Design review of a minibinder against a DUF6378 domain protein

The starting design is an 89-residue minibinder with three helices, and modelling finds no reliable way for it to sit on its target, a DUF6378 domain-containing protein from Pseudomonadaceae. All structures and binding effects described here are computed, not measured.

Target sequence: MRAPDFLKAGLGHMQDRAVTYDKPQGERSMGMTVALANVLLAEKLREPLSEEDGWNFMELLKLVRSKQGEFKADNYEDRAAYAGLAGEAAFDERGPKAADQDCIFIEAAPPAGGRS

Starting binder sequence: SKEQEKKLEKLLAEFKAYAKELANSVKQDARAGKWQVSVSLDQAEVLRMIAPFLPESAKKKLLKTLNEVEEILNKLEKEAERLIAEMEQ

Computed backbone of the complex, before any changes:
């Protein structure tokens, strides 16, 4: 397998979950997981974990698993998917809001090719 | 504290309820002829890994819920495989 193949497979795993488990349900599952972890570890944490932290922890789990036993492509494919999910969670929490999607200061010119 | 314990029990119940909703969704997909029957809840695996670091009472509650979720998903996987086999006949 080449490097792009791992990214493509990670995207495929996310799409398959959307078909089988419904993508919003998957996101709710990480929210519930982090809420549970925050309650369970309240006296050990300096601050509550975010959903981004949850996805990053899943990525670390796959990293550790990849060094145990035989080669399994899923360990790397899942890390790619978890990185994307972490980015989505970070964007939802502290990214530019929908108003920035309409921002035109980047596009001083109007035109045909300038999307908007 | 009582407030923290009540919050934990609520969150565990919600997690189990989510697993049941997931199970129903996969069963409906199998009936509709959608053949992807791999059922995994990776988040449960992470929660199981923190269990050794918990006080015994919280650990027991967490592991009980995680085992119930695993049973729900295992039963679903077997039922879905049976339904698919019947449809292929």
């Amino acid at each position: 397998m080449r490097a792009p193949d791992f990214l493509k497979a990670g995207l495929g795993h996310m799409q398959d979950r959307a078909v089988t488990y419904d993508k919003p349900q998957g996101e709710r599952s990480m929210g519930m997981t982090v809420a549970l972890a925050n309650v369970l570890l309240a006296e050990k944490l300096r601050e509550p974990l975010s959903e981004e932290d949850g996805w990053n922890f899943m990525e670390l789990l796959k990293l550790v698993r990849s060094k145990q036993g035989e080669f399994k492509a899923d360990n790397y494919e899942d890390r790619a998917a978890y990185a994307g999910l972490a980015g989505e969670a970070a964007f939802d929490e502290r990214g530019p809001k929908a108003a920035d999607q309409d921002c035109i200061f980047i596009e001083a010119a109007p035109p045909a090719g300038g999307r908007s | 504290s009582k407030e923290q314990e009540k919050k934990l029990e609520k969150l565990l119940a919600e997690f189990k309820a989510y697993a049941k909703e997931l199970a129903n969704s996969v069963k409906q997909d199998a009936r509709a002829g959608k053949w992807q029957v791999s059922v995994s809840l990776d988040q449960a695996e992470v929660l199981r890994m923190i269990a050794p670091f918990l006080p015994e009472s919280a650990k027991k509650k967490l592991l009980k819920t995680l085992n119930e979720v695993e049973e729900i998903l295992n039963k679903l996987e077997k039922e879905a495989e049976r339904l698919i086999a019947e449809m292929e006949q």

Each candidate is made from the reference, meaning the best design so far, and is compared with it. The starting design is the first reference.

1. L22M replaces a branched leucine in the binder's first helix with the longer, more flexible methionine. Because the reference has no settled placement, Leu22 has no known partner on the target. The L22M variant is predicted to keep roughly the affinity of the reference. Its placement is also uncertain, so exchanging these two hydrophobic side chains appears to do little to anchor the binder. The substitution is not carried forward.

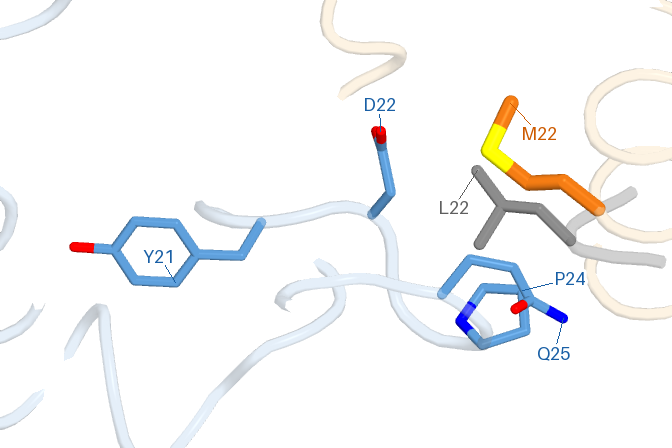
L22M is shown with target Tyr21, Asp22, Pro24 and Gln25, with the old side chain in gray, the new one in orange and the target's residues in blue. Only one of the repeated predictions is pictured each time, with dashes for its possible hydrogen bonds; only those that persist from model to model count as bonds in the text.

2. D29E lengthens an acidic side chain in a binder loop by one methylene group. No contact can be assigned to the original Asp29. Judged against the reference, D29E confers essentially no change in predicted binding. The complex remains poorly defined, and the same charge with a little more reach seems to offer nothing useful. The reference keeps Asp29.

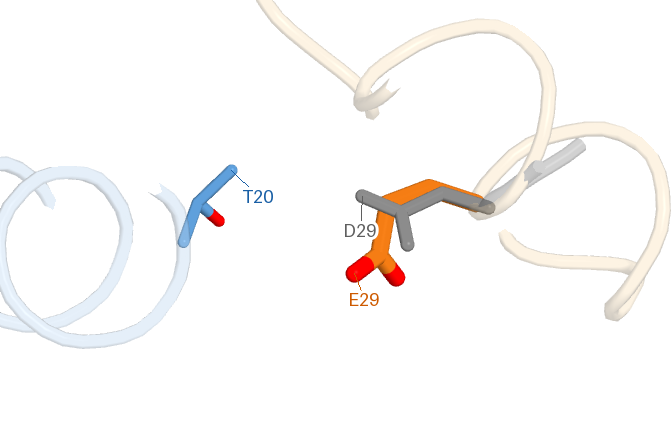
D29E is shown with target Thr20, with the old binder laid onto the new pose.

3. L47E puts a carboxylate in place of a hydrophobic side chain in the binder's second helix. What Leu47 touches in the reference is unresolved. Should L47E be adopted, the target is expected to be held more weakly. Glu47 has no trustworthy contacts to examine. If this position needs to be buried, the cost of stripping water from a charged group could account for the loss. Leu47 stays.

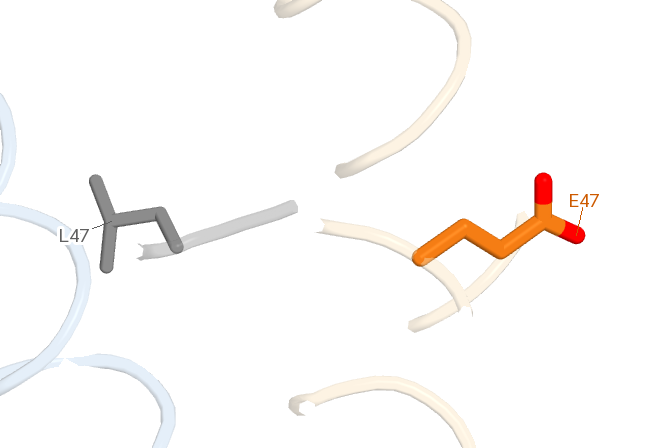
L47E is shown with the old binder laid onto the new pose and no target residue near enough to draw.

4. S38I/L41V/Q43T introduces three beta-branched side chains into the binder's second helix, where Ser38, Leu41 and Gln43 have no established target partners. In this variant, predicted recognition of the target is poorer, and the binder still finds no definite seat. Side chains that branch next to the backbone tend to be less comfortable in helices, so the combination may weaken this one. No single substitution can be blamed, and all three are dropped.

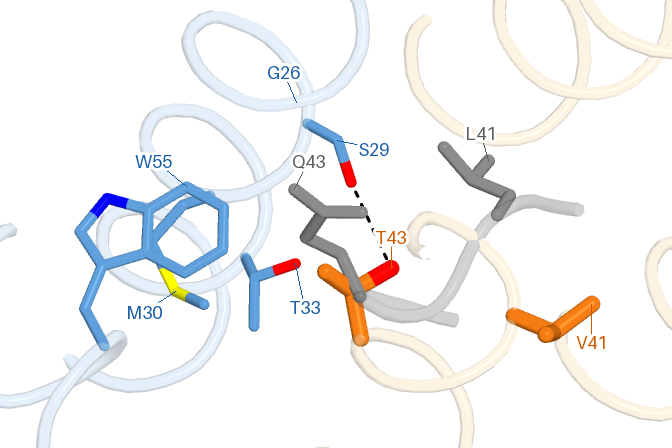
Q43T and L41V are shown with target Gly26, Ser29, Met30, Thr33 and Trp55.

5. L11I moves a side-chain branch closer to the backbone in the binder's first helix, preserving size and hydrophobicity. The contacts of Leu11 are uncertain in the reference. Predicted affinity for the target after L11I is reduced. There is no dependable interface to explain this, although leucine's shape or its greater preference for helices may matter. The reference is unchanged.

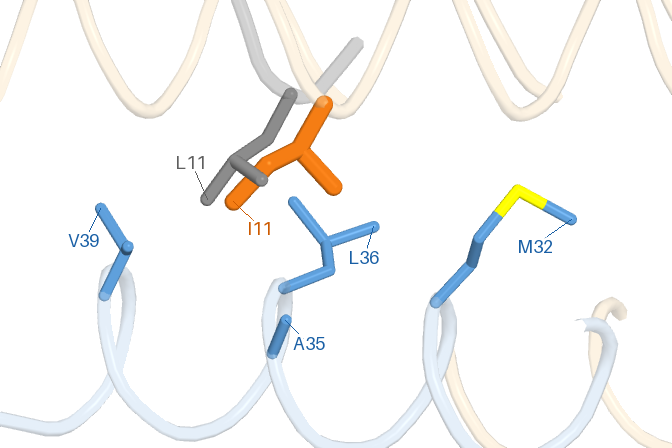
L11I is shown with target Met32, Ala35, Leu36 and Val39.

6. Q43R exchanges a neutral amide in the binder's second helix for a longer, positively charged side chain. Gln43 cannot be placed reliably against the target. The Q43R variant shows poorer binding in the prediction. Arg43 cannot be placed either, so it is only an inference that its bulk or charge suits the position badly. The substitution is set aside.

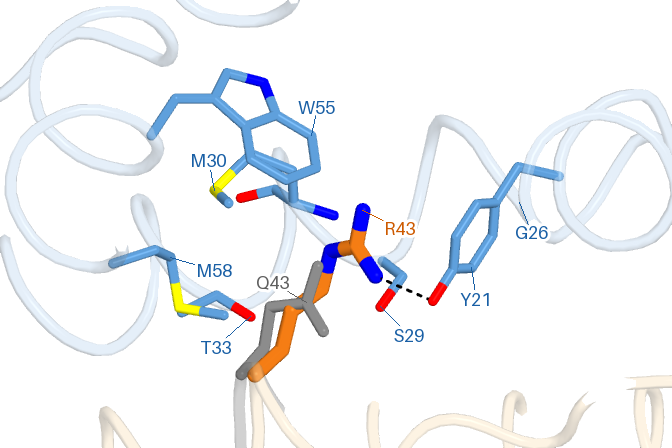
Q43R is shown with target residues including Tyr21, Ser29, Met30, Thr33, Trp55 and Met58.

7. L11I/D42K/Q43E combines isoleucine in the binder's first helix with a charge reversal and a new acid side by side in the second. Leu11, Asp42 and Gln43 all lack defined contacts in the reference. The variant is predicted to lose affinity for the target, and its position on the target remains unsettled. L11I is unfavorable alone and may explain some of the loss, while the effects of the two charge changes cannot be separated. None is carried forward from this candidate.

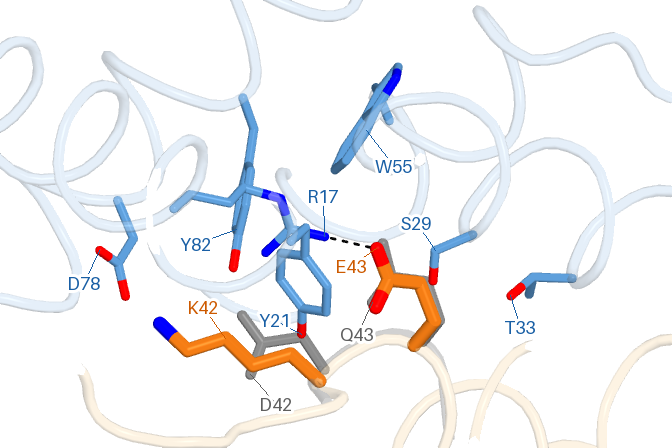
Q43E and D42K are shown with target Arg17, Tyr21, Ser29, Thr33, Trp55, Asp78 and Tyr82.

8. E14T replaces a glutamate in the binder's first helix with a short, neutral, beta-branched residue. Glu14 has no identifiable target partner. Judged against the reference, E14T confers diminished binding in the model. No credible contacts emerge for Thr14, leaving the lost charge and the lower helix propensity as possible causes. Glu14 is retained.

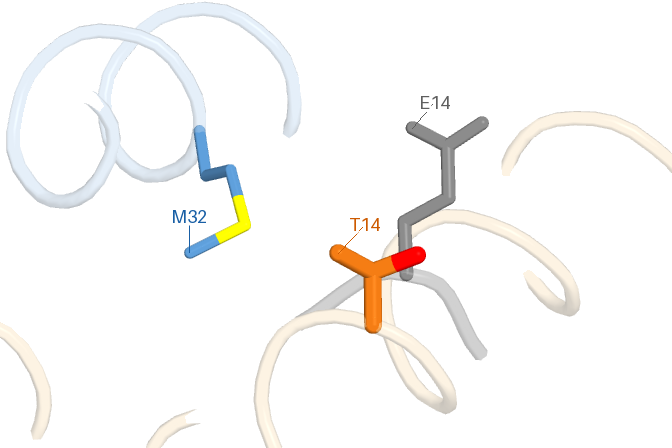
E14T is shown with target Met32.

9. L12I swaps another leucine of the binder's first helix for its isomer. Where Leu12 meets the target, if at all, is unclear in the reference. Should L12I be adopted, the target is predicted to be held more weakly. The modelled complex is too uncertain to show why. The result resembles that of L11I and suggests that this stretch of helix prefers leucine's shape. Leu12 stays.

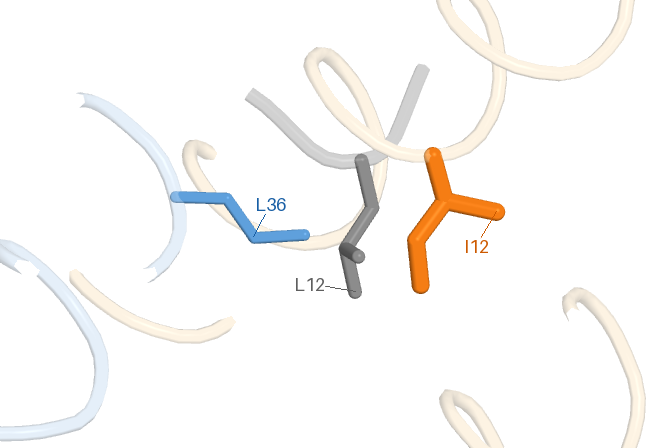
L12I is shown with target Leu36.

10. Y18T/D29E/L47M removes an aromatic ring from the binder's first helix, lengthens the loop acid and puts methionine in the second helix. No target partners are established for Tyr18, Asp29 or Leu47. In this variant, computed recognition of the target is poorer, again without a well-defined complex. Since D29E alone is about neutral, suspicion falls on the other two substitutions, but this candidate cannot distinguish them. The starting design remains the reference.

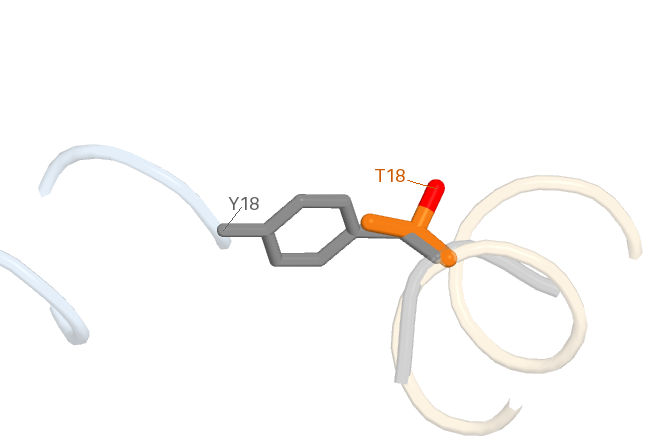
Y18T is shown with the old binder laid onto the new pose and no target residue within drawing distance.

11. L11I/L22Y/D42N places isoleucine and a bulky tyrosine in the binder's first helix and neutralizes an acid in the second. The reference gives no firm contacts for Leu11, Leu22 or Asp42. Expected affinity after these substitutions is reduced, and the new side chains have no firm contacts either. Every candidate containing L11I has fared worse, which makes it a plausible contributor without clearing the other two. The set is discarded.

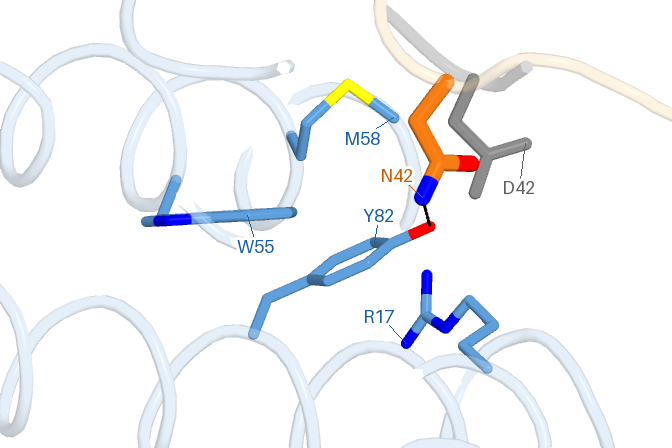
D42N is shown with target Arg17, Trp55, Met58 and Tyr82.

12. F53G removes a large aromatic side chain from the end of the binder's second helix. Phe53 has no assignable target contact. The F53G variant shows better predicted binding. The binder now takes a defined position, with the backbone of Gly53 forming a hydrogen bond to target Lys44. The ring may have obstructed a close approach, or glycine's conformational freedom may let the helix end present its backbone to the lysine. This candidate becomes the reference.

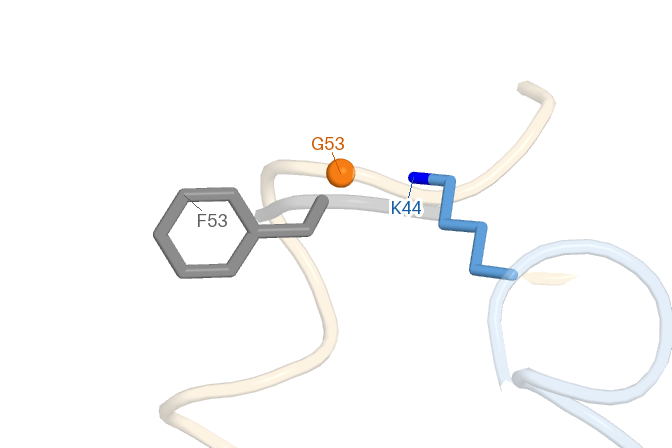
F53G is shown with target Lys44.

13. S25E puts a longer, charged side chain in the binder's first helix, where Ser25 forms a hydrogen bond to the backbone of target Thr20. The S25E variant is expected to keep about the affinity of the reference. Glu25 lies against target Tyr21 and forms a hydrogen bond to target Gln25. One polar interaction seems to be traded for another of similar worth, and the reference keeps Ser25.

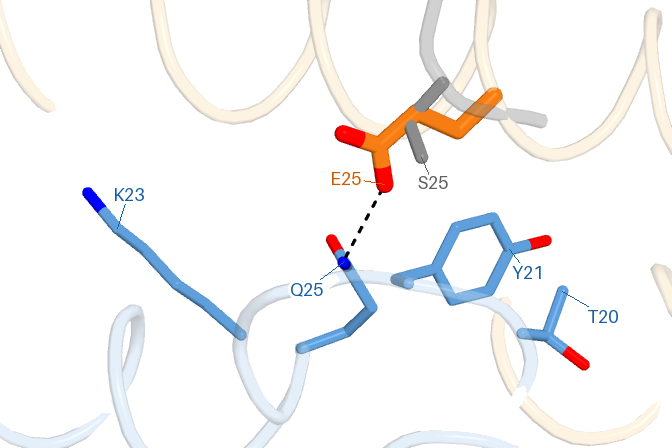
S25E is shown with target Thr20, Tyr21, Lys23 and Gln25.

14. F15Y adds a hydroxyl to a ring in the binder's first helix, where Phe15 rests against target Met32 and Leu36. Judged against the reference, F15Y confers improved predicted binding. Tyr15 preserves both contacts and adds a hydrogen bond to target Thr33, so it probably suits a patch where a polar group borders hydrophobic ones. Elsewhere, binder Leu47 now meets target Ala37, and binder Ile50 meets target Leu40. The binder also gives up the Ser25 hydrogen bond to target Thr20, the Asp42 salt bridge to target Arg65 and the Gln43 contact with target Met58. The gain may therefore reflect this wider adjustment as well as the hydroxyl's own bond. The reference now carries F15Y/F53G.

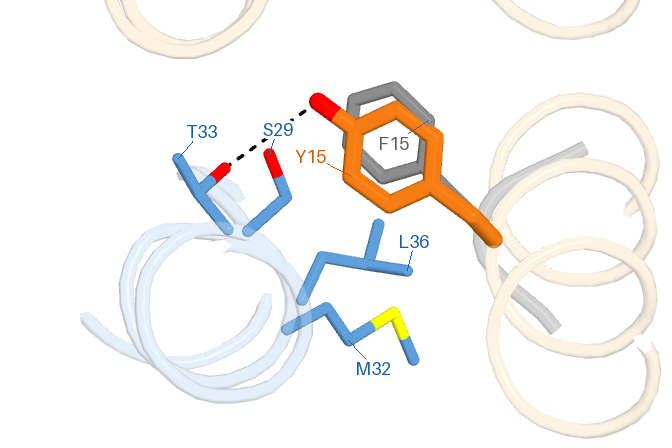
F15Y is shown with target Ser29, Met32, Thr33 and Leu36.

15. L12F introduces an aromatic ring in the binder's first helix, where Leu12 sits against target Leu36. Should L12F be adopted, the target is predicted to be held far more weakly. The binder loses its defined placement altogether, so no contacts can be read for Phe12. The ring may be too large for the packing around target Leu36. Together with L12I, the result suggests that this position depends on leucine's shape and that hydrophobicity alone is insufficient. Leu12 is retained.

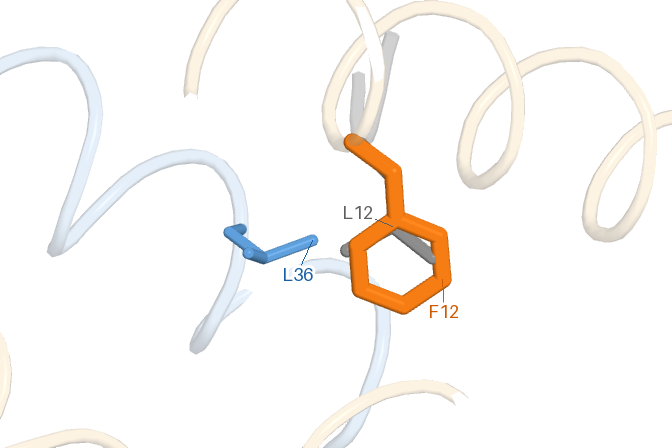
L12F is shown with target Leu36.

16. D29N/S40V/Q43E neutralizes the binder's loop acid and adds a valine and an acid to its second helix. In the reference, Asp29 only grazes target Thr20, Ser40 has no consistent partner, and Gln43 lies against target Met30, Thr33 and Trp55. In this variant, predicted recognition of the target is far better. The binder shifts, and Glu43 forms hydrogen bonds to target Ser29, Thr33 and the backbone of Met30, while fitting against those residues and Met58. Binder Trp35 gains contact with target His13, binder Gln36 forms a hydrogen bond to target Ser29, and binder Val39 meets target Trp55. Asn29 still only brushes target Thr20, and Val40 scarcely reaches target Ser29. The contacts point toward Glu43, whose carboxylate can accept hydrogen bonds from hydroxyls and a backbone amide near the start of a target helix. However, Q43E is never tested alone, and it also appears in the unfavorable seventh candidate, with different companions and an earlier reference. The credit belongs to the set, and all three substitutions are carried forward.

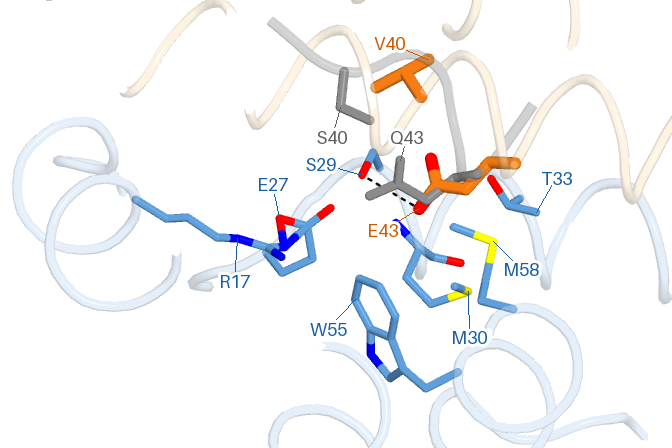
Q43E and S40V are shown with target Arg17, Glu27, Ser29, Met30, Thr33, Trp55 and Met58.

The best design overall is F15Y/D29N/S40V/Q43E/F53G. It is predicted to bind far better than the starting design, and its interface is modelled with confidence.

Final binder sequence: SKEQEKKLEKLLAEYKAYAKELANSVKQNARAGKWQVSVVLDEAEVLRMIAPGLPESAKKKLLKTLNEVEEILNKLEKEAERLIAEMEQ

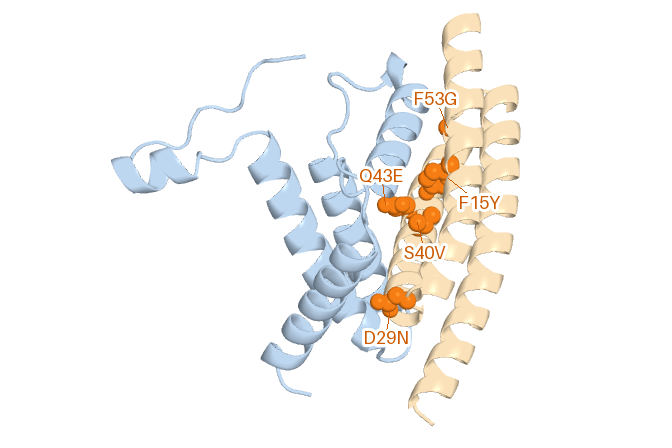
The whole final complex is shown with the target in pale blue, the binder in pale orange and the side chains that differ from the start as orange spheres.

The predictions favor a binder that covers the target's hydrophobic helical surface from Met32 to Leu41 with closely fitting nonpolar side chains. From the binder's first helix, Leu11, Leu12 and Tyr15 converge on target Leu36, with the tyrosine also bonding to target Thr33. From the second, Leu47 and Ile50 flank target Ala37, while binder Leu8, Leu54 and Leu62 gather around target Leu40. Leucine is preferred at binder positions 11 and 12, tyrosine at 15 and a hydrophobic residue at 47. Glycine is favored over phenylalanine at 53, where the backbone meets target Lys44.

Beside this surface, the predictions favor matched polar groups. Binder Glu43, in the company of Asn29 and Val40, supplies hydrogen-bond acceptors to target Ser29, Met30 and Thr33. Other acids answer the target's basic residues: in the final model, binder Glu21 pairs with target Arg28, binder Asp42 with target Lys62 and Arg65, and binder Glu45 with target Arg65. Asp42 also bonds to target Tyr82 but lies near the like charge of target Asp78. Nearby, binder Trp35, Val39 and Val46 cover target His13, Trp55 and Phe57, respectively. The value of these salt bridges and nearby contacts is inferred from the structure, since no single substitution tests them.

The predictions argue against isoleucine at binder positions 11 and 12, phenylalanine at 12, threonine at 14, arginine at 43 and glutamate at 47. Most of those warnings come from designs with no settled placement, so their structural causes are uncertain. The strongest comes from a defined interface and favors keeping leucine, without added bulk, where binder position 12 meets target Leu36.